# Fitting a minibinder to a PqqD family protein

Our target is a PqqD family protein. The site is a stretch of strands and loops beside a helix, with aromatic and aliphatic side chains bordered by charged ones.

Here is the target: MVSDPATIYPIRSEHVTWKALDGESVLLHLETGVYFSLNETGTAAWELFDGATPLAAVGEAICARFNVSAEQVRQDLFELTQTLQEEGLVEIHEDPATPPGTDRS

And here is our 82-residue starting minibinder: RRYRILVVIIDKNGNKREFFLRGYFSKEPERYFTRKEVRRFIPVLRELLKGAKEYEKKTGKKIYFIILDENGNIVRTLYPNQ

This is the structural model for those sequences.
């Protein structure tokens, strides 16, 4: 079953250490030892997995930045987020992360 | 010729767990490295260890890496404070 990308919010796991080098990145899960590398587009997506950006908006940012088709990005992001979730590198939330002290004034 | 990288985790109670670094898209569950790849990867591991030190502050778990050759000999050990 495919979740609606406008309703899911990936967030990087607190158990992961990572570094971006030359536009690519390396992720390491500190509880499992899983190592994962991301190319430039995957790195851009990973950096947007802040729990406050829905997957649909991540896809839009990738399309704007890398001149790739929306269909290809949607498919690739879905596969990437599933893979990262299965390995514990991201968590998927159905609501955006709400910052403490939201200002309503 | 072929090297492996072992992730060592010591929890706050002193219990030790070891995992070989593994690549997700690799045909093998454990990531193997050529000598050239190891030399290029050491600076990456040192950057990752900065995050491991912050993780230690949160969890009490000490984390370091051991680089092994194909015969299991220790080539190098990388600690977060190096």
């Amino acid at each position: 079953m495919v979740s609606d990308p406008a309703t899911i919010y990936p967030i990087r796991s607190e158990h992961v250490t990572w570094k971006a080098l030359d536009g690519e990145s390396v992720l390491l899960h500190l509880e499992t030892g899983v190592y994962f590398s991301l190319n430039e587009t995957g790195t851009a997506a990973w950096e947007l997995f802040d729990g406050a950006t829905p997957l649909a908006a991540v896809g839009e940012a990738i399309c704007a930045r890398f001149n790739v088709s929306a269909e290809q990005v949607r498919q690739d992001l879905f596969e990437l987020t599933q893979t990262l979730q299965e390995e514990g590198l991201v968590e998927i939330h159905e609501d955006p992360a709400t910052p403490p002290g939201t200002d309503r004034s | 010729r072929r090297y492996r990288i072992l992730v060592v985790i010591i929890d706050k109670n002193g219990n030790k767990r070891e995992f070989f670094l593994r690549g997700y898209f690799s045909k093998e569950p454990e990531r193997y490295f050529t000598r050239k790849e190891v030399r290029r990867f050491i600076p990456v591991l040192r950057e990752l260890l900065k995050g491991a030190k912050e993780y230690e502050k949160k969890t009490g778990k000490k984390i370091y890496f051991i680089i092994l050759d194909e015969n299991g000999n220790i080539v190098r050990t990388l600690y977060p404070n190096q």

Every complex here is a computed model, and every outcome a prediction rather than a measurement. Each variant edits the template, the best binder so far.

## Variant 1

Leucine 21 to tryptophan, arginine 22 to tryptophan, glycine 51 to tyrosine: probably a worse binder. In the template, Leu21 rests against target Leu28 and Tyr35, and Arg22 pairs with target Glu87. The variant cannot be placed reliably, so crowding is only a guess.

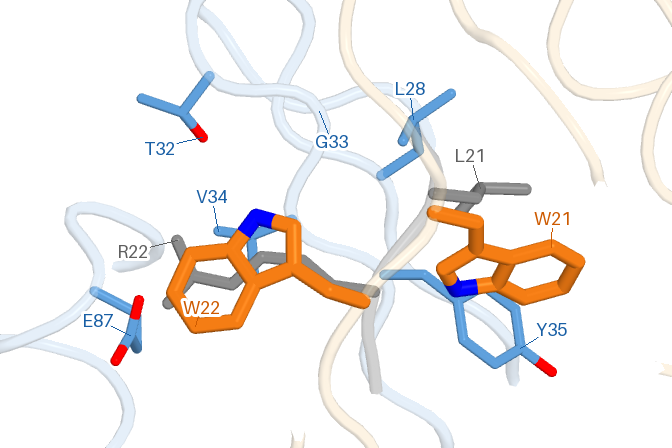
Leucine 21 and arginine 22 to tryptophan, overlaid on the template's pose (old gray, new orange), near target Tyr35 and Glu87 (blue). Here and below, any dashes link polar atoms that lie close in one sampled model; the text goes by what most predictions agree on, which may be fewer bonds.

## Variant 2

Leucine 48 to isoleucine, phenylalanine 20 to leucine and lysine 61 to glutamine render the modeled binder less sticky. Glutamine cannot keep Lys61's salt bridge to target Glu31, but we have no dependable structure to assign blame.

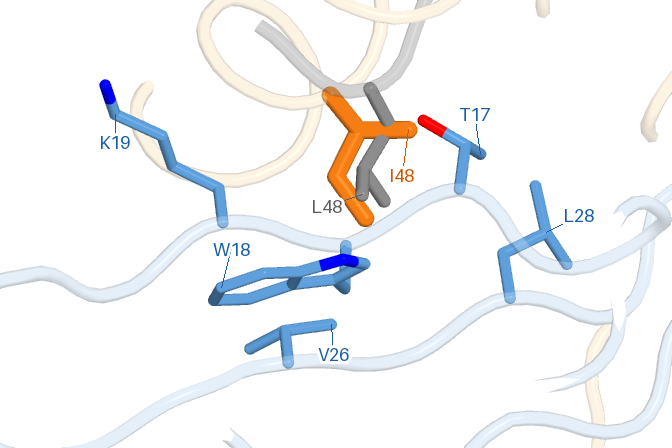
Leucine 48 to isoleucine, near target Thr17, Trp18 and Leu28.

## Variant 3

Take tyrosine 24 to phenylalanine, phenylalanine 25 to tyrosine and glycine 51 to alanine, which impair predicted binding. The template's Tyr24 lies against target Phe36 and Thr83; where the new rings sit is uncertain.

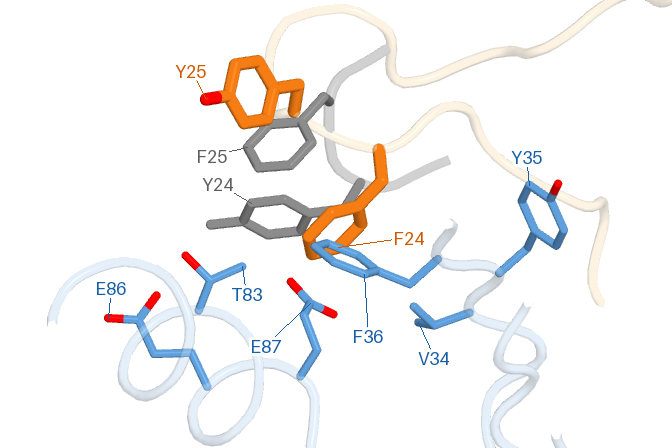
Tyrosine 24 to phenylalanine and phenylalanine 25 to tyrosine, overlaid near target Phe36 and Thr83.

## Variant 4

With isoleucine 9 to valine, leucine 21 to phenylalanine and glutamate 47 to methionine, the variant is probably weaker than the template. Methionine forfeits Glu47's charge pairing with target Lys19, though the model is too uncertain to show a cause.

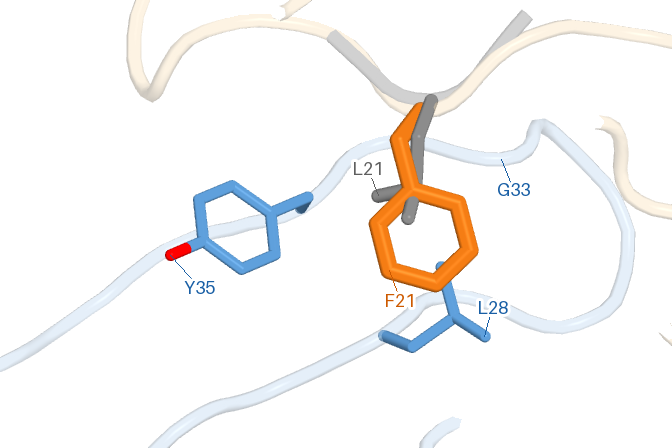
Leucine 21 to phenylalanine, near target Leu28 and Tyr35.

## Variant 5

Once we introduce glycine 23 to proline, tyrosine 24 to leucine and phenylalanine 41 to tyrosine, the predicted interaction strengthens greatly. The binder shifts. Its loop residue Leu24 retains target Phe36 and Thr83, adds Leu38, and forms a backbone hydrogen bond with Ser37. The neighboring proline may stiffen the loop for that pairing. On the binder's helix, Tyr41 hydrogen-bonds to target Glu24. The edits share the credit, and this becomes our template.

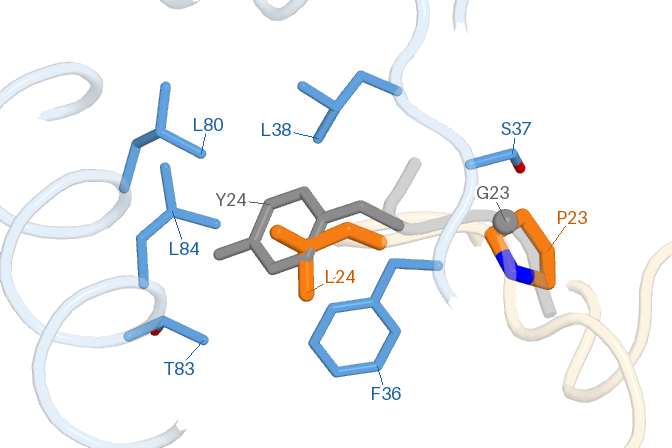
Tyrosine 24 to leucine and glycine 23 to proline, in the new pose near target Phe36 and Ser37.

## Variant 6

For leucine 21 to isoleucine, proline 23 to threonine and leucine 24 to tryptophan, predicted binding strength shrinks sharply. All three alter the loop lying along target Tyr35 to Leu38, and no trustworthy arrangement emerges.

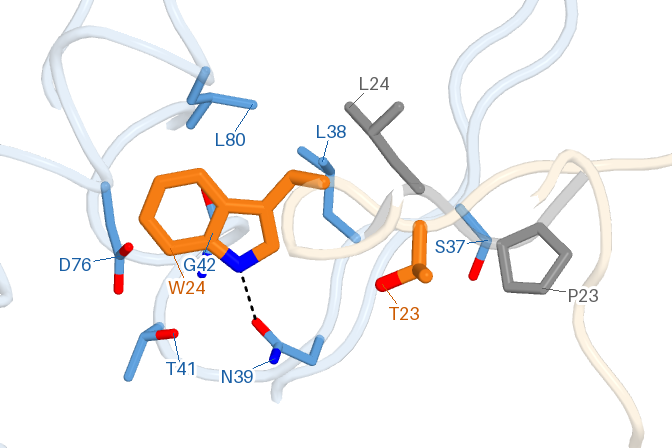
Leucine 24 to tryptophan and proline 23 to threonine, near target Ser37 and Leu38.

## Variant 7

Isoleucine 5 to valine, phenylalanine 19 to asparagine, leucine 21 to lysine: probably a far worse binder. Binder position 19 loses target Tyr35, and position 21 loses target Val26 and Phe36. Polar side chains likely suit this greasy patch poorly.

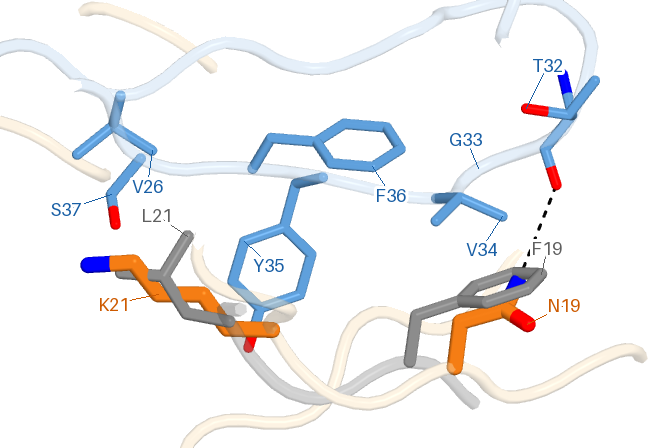
Leucine 21 to lysine and phenylalanine 19 to asparagine, near target Tyr35.

## Variant 8

Leucine 21 to methionine, alanine 52 to phenylalanine and tyrosine 55 to phenylalanine make the modeled binder much less sticky. Its Phe52 gains target Thr17 and Leu28, but its Met21 misses target Phe36, and its Ile5 and Phe19 release target Tyr35. Extra packing apparently cannot compensate.

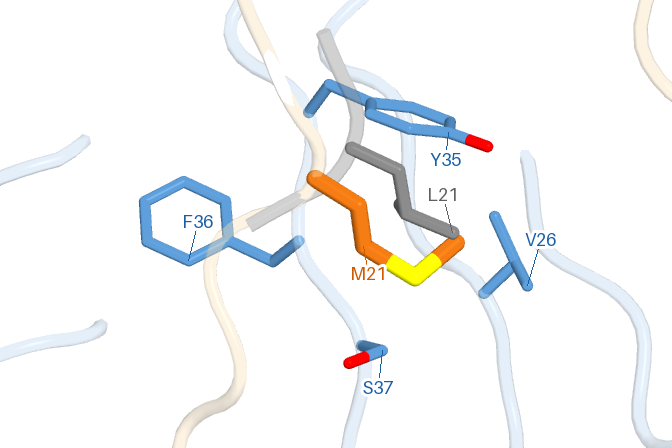
Leucine 21 to methionine, near target Tyr35 and Phe36.

## Variant 9

Take isoleucine 9 to alanine, phenylalanine 20 to proline and arginine 22 to alanine, which improve predicted binding. Binder Ala22 still touches target Phe36 and bonds to the Ser37 backbone, suggesting a long side chain is unnecessary. Binder Tyr55 also gains a hydrogen bond to target His15. We carry all three edits forward.

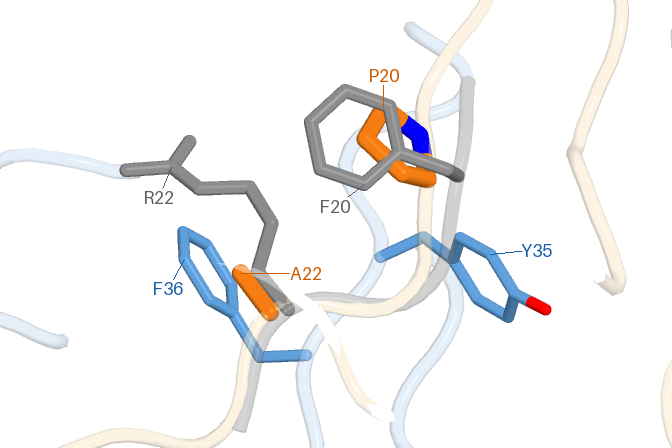
Arginine 22 to alanine and phenylalanine 20 to proline, near target Tyr35 and Phe36.

## Variant 10

With valine 7 to serine and phenylalanine 25 to leucine, the variant is probably stronger than the template. On the binder's first strand, Ser7 hydrogen-bonds to the backbone of target Gly33. Where binder Phe25 met only Leu80 on the target helix, leucine also reaches Glu79 and Thr83, perhaps nestling better than a flat ring. Both edits join the template.

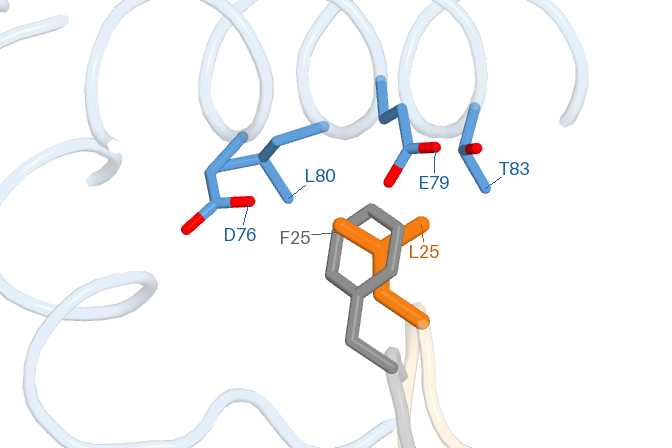
Phenylalanine 25 to leucine, near target Glu79, Leu80 and Thr83.

## Variant 11

Once we introduce alanine 22 to leucine, proline 23 to isoleucine and arginine 40 to lysine, the predicted interaction persists about unaltered. Binder position 22 keeps its backbone bonds, and lysine preserves the salt bridge to target Asp22. The template stays.

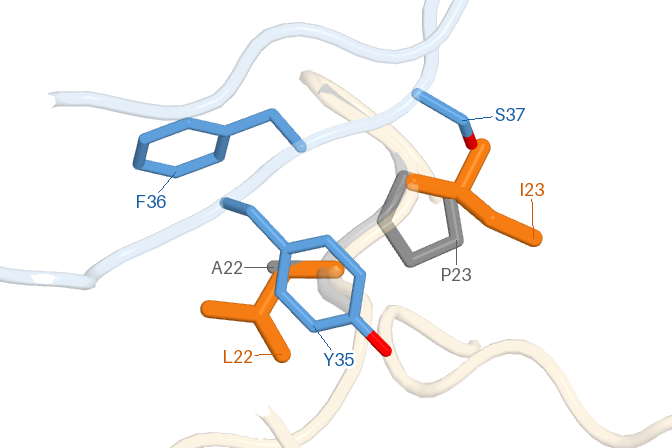
Alanine 22 to leucine and proline 23 to isoleucine, near target Phe36 and Ser37.

## Variant 12

For leucine 21 to tyrosine, leucine 24 to tryptophan and tyrosine 55 to phenylalanine, expected binding strength falls steeply. Binder Trp24, perhaps too bulky, loses target Leu38, Leu84 and the Ser37 backbone bond. Lacking a hydroxyl, binder Phe55 gives up hydrogen bonds to target His15 and Glu31.

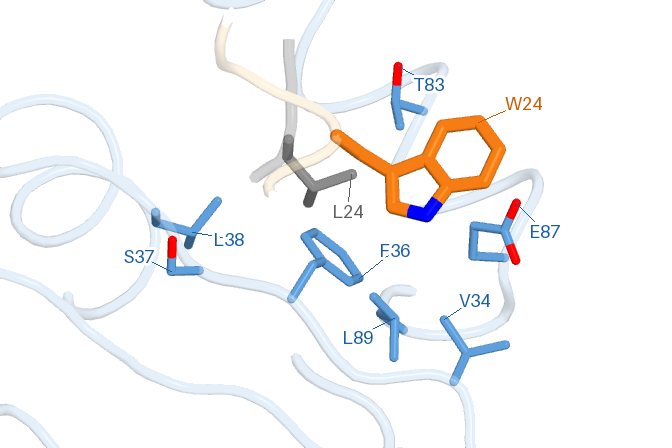
Leucine 24 to tryptophan, near target Phe36 and Leu38.

## Variant 13

Phenylalanine 19 to tryptophan, proline 23 to aspartate, isoleucine 63 to arginine: probably a worse binder. Tryptophan keeps the old ring's contacts. Arginine trades packing against target Leu28, Leu30 and Gly33 for hydrogen bonds to the target backbone, possibly a poor exchange.

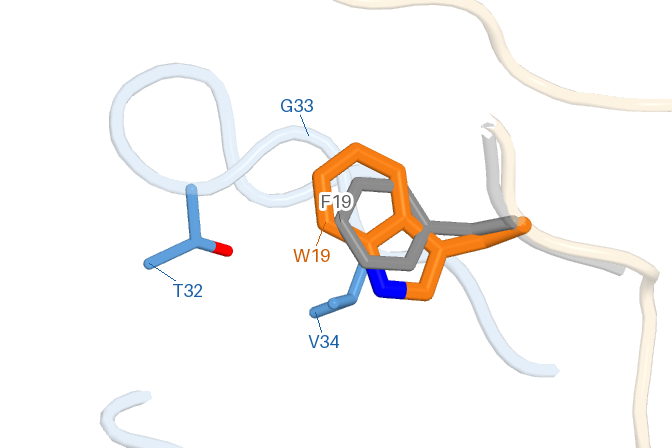
Phenylalanine 19 to tryptophan, near target Thr32, Gly33 and Val34.

## Variant 14

Leucine 21 to methionine, proline 23 to asparagine and tyrosine 41 to arginine leave the modeled binder far less sticky. Its Arg41 gains a salt bridge to target Glu24 but loses Val26, while its Leu25 leaves target Glu79 and Thr83. Lost packing may outweigh the charge pair.

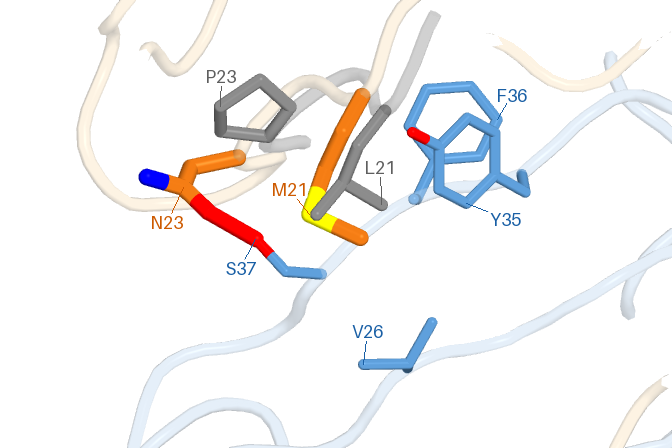
Leucine 21 to methionine and proline 23 to asparagine, near target Val26 and Ser37.

## Variant 15

Take isoleucine 5 to phenylalanine, leucine 21 to isoleucine and isoleucine 63 to glutamine, which greatly impair predicted binding. Binder position 5 loses its backbone hydrogen bond to target Tyr35, and glutamine brings a polar group beside target Leu28 and Leu30. Binder Ile21 keeps leucine's partners, so its contacts explain little.

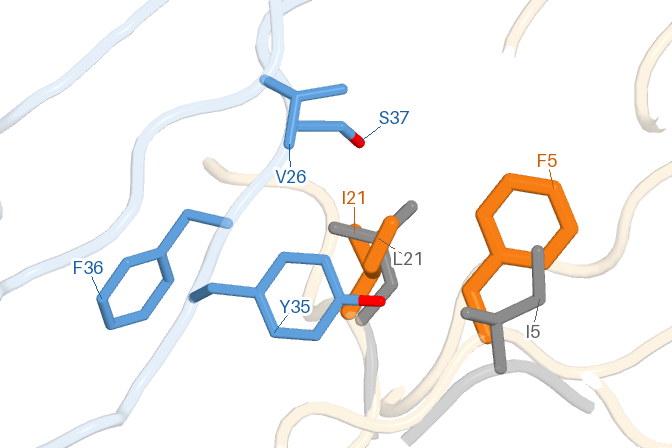
Leucine 21 to isoleucine and isoleucine 5 to phenylalanine, near target Tyr35.

## Variant 16

With isoleucine 5 to leucine, serine 7 to leucine and alanine 22 to threonine, the variant is probably far weaker than the template. The binder shifts, and its position 22 pairs with target Gly33 and Tyr35 instead of Tyr35 and Ser37, suggesting a slipped register. Its positions 5 and 7 both lose their hydrogen bonds.

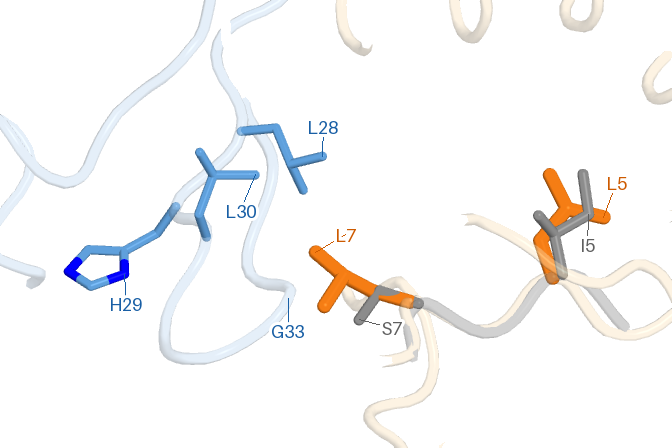
Serine 7 and isoleucine 5 to leucine, in the new pose near target Leu28 and Leu30.

## Variant 17

For leucine 24 to tyrosine and tyrosine 41 to phenylalanine, predicted binding strength shrinks. Binder Tyr24 reaches target Asp76 and Leu80 but leaves Phe36 and Leu84. It may displace binder Leu25, which loses target Leu80 and Thr83. Binder Phe41 also loses the target's Leu21.

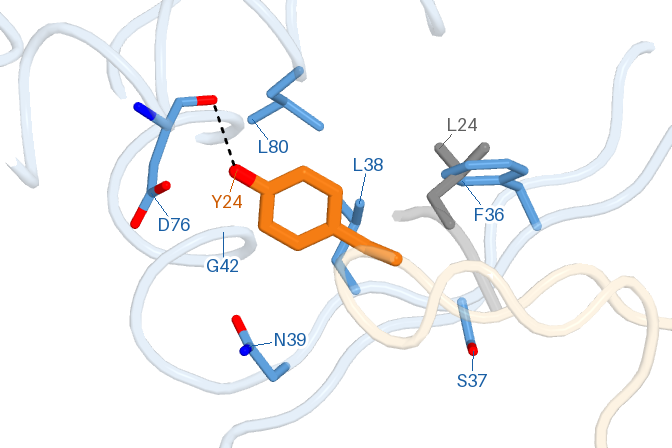
Leucine 24 to tyrosine, near target Leu38, Asp76 and Leu80.

## What this target wants

The best design is variant 10, carrying the edits of variants 5 and 9, and it is predicted to bind far better than the start.

Its sequence is: RRYRILSVAIDKNGNKREFPLAPLLSKEPERYFTRKEVRRYIPVLRELLKGAKEYEKKTGKKIYFIILDENGNIVRTLYPNQ

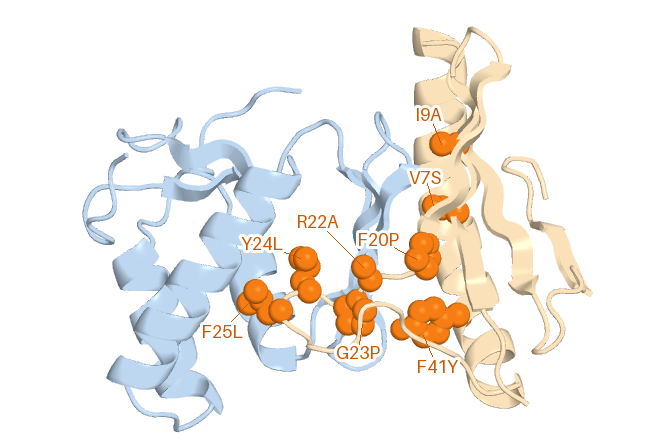
The final complex, with the target pale blue, the binder pale orange and side chains changed from the start as orange spheres.

The predictions favor a binder loop whose backbone at positions 22 and 24 pairs with target Tyr35 and Ser37, while leucines at 21, 24 and 25 cover that strand and the adjacent helix. Alanine and proline at 22 and 23 serve about as well as leucine and isoleucine.

Around that loop, they favor binder Ile5 and a small, polar Ser7 for hydrogen bonds, and Phe19, Tyr41, Leu48 and Ile63 for hydrophobic packing. The binder's Tyr55 offers a hydroxyl to target His15 and Glu31, and a positive charge at its position 40 meets target Asp22.

They disfavor aromatic rings at binder position 24, polar replacements at 19 or 63, and every substitute tried for its Leu21. Because the edits always come in groups, each of these preferences remains an inference.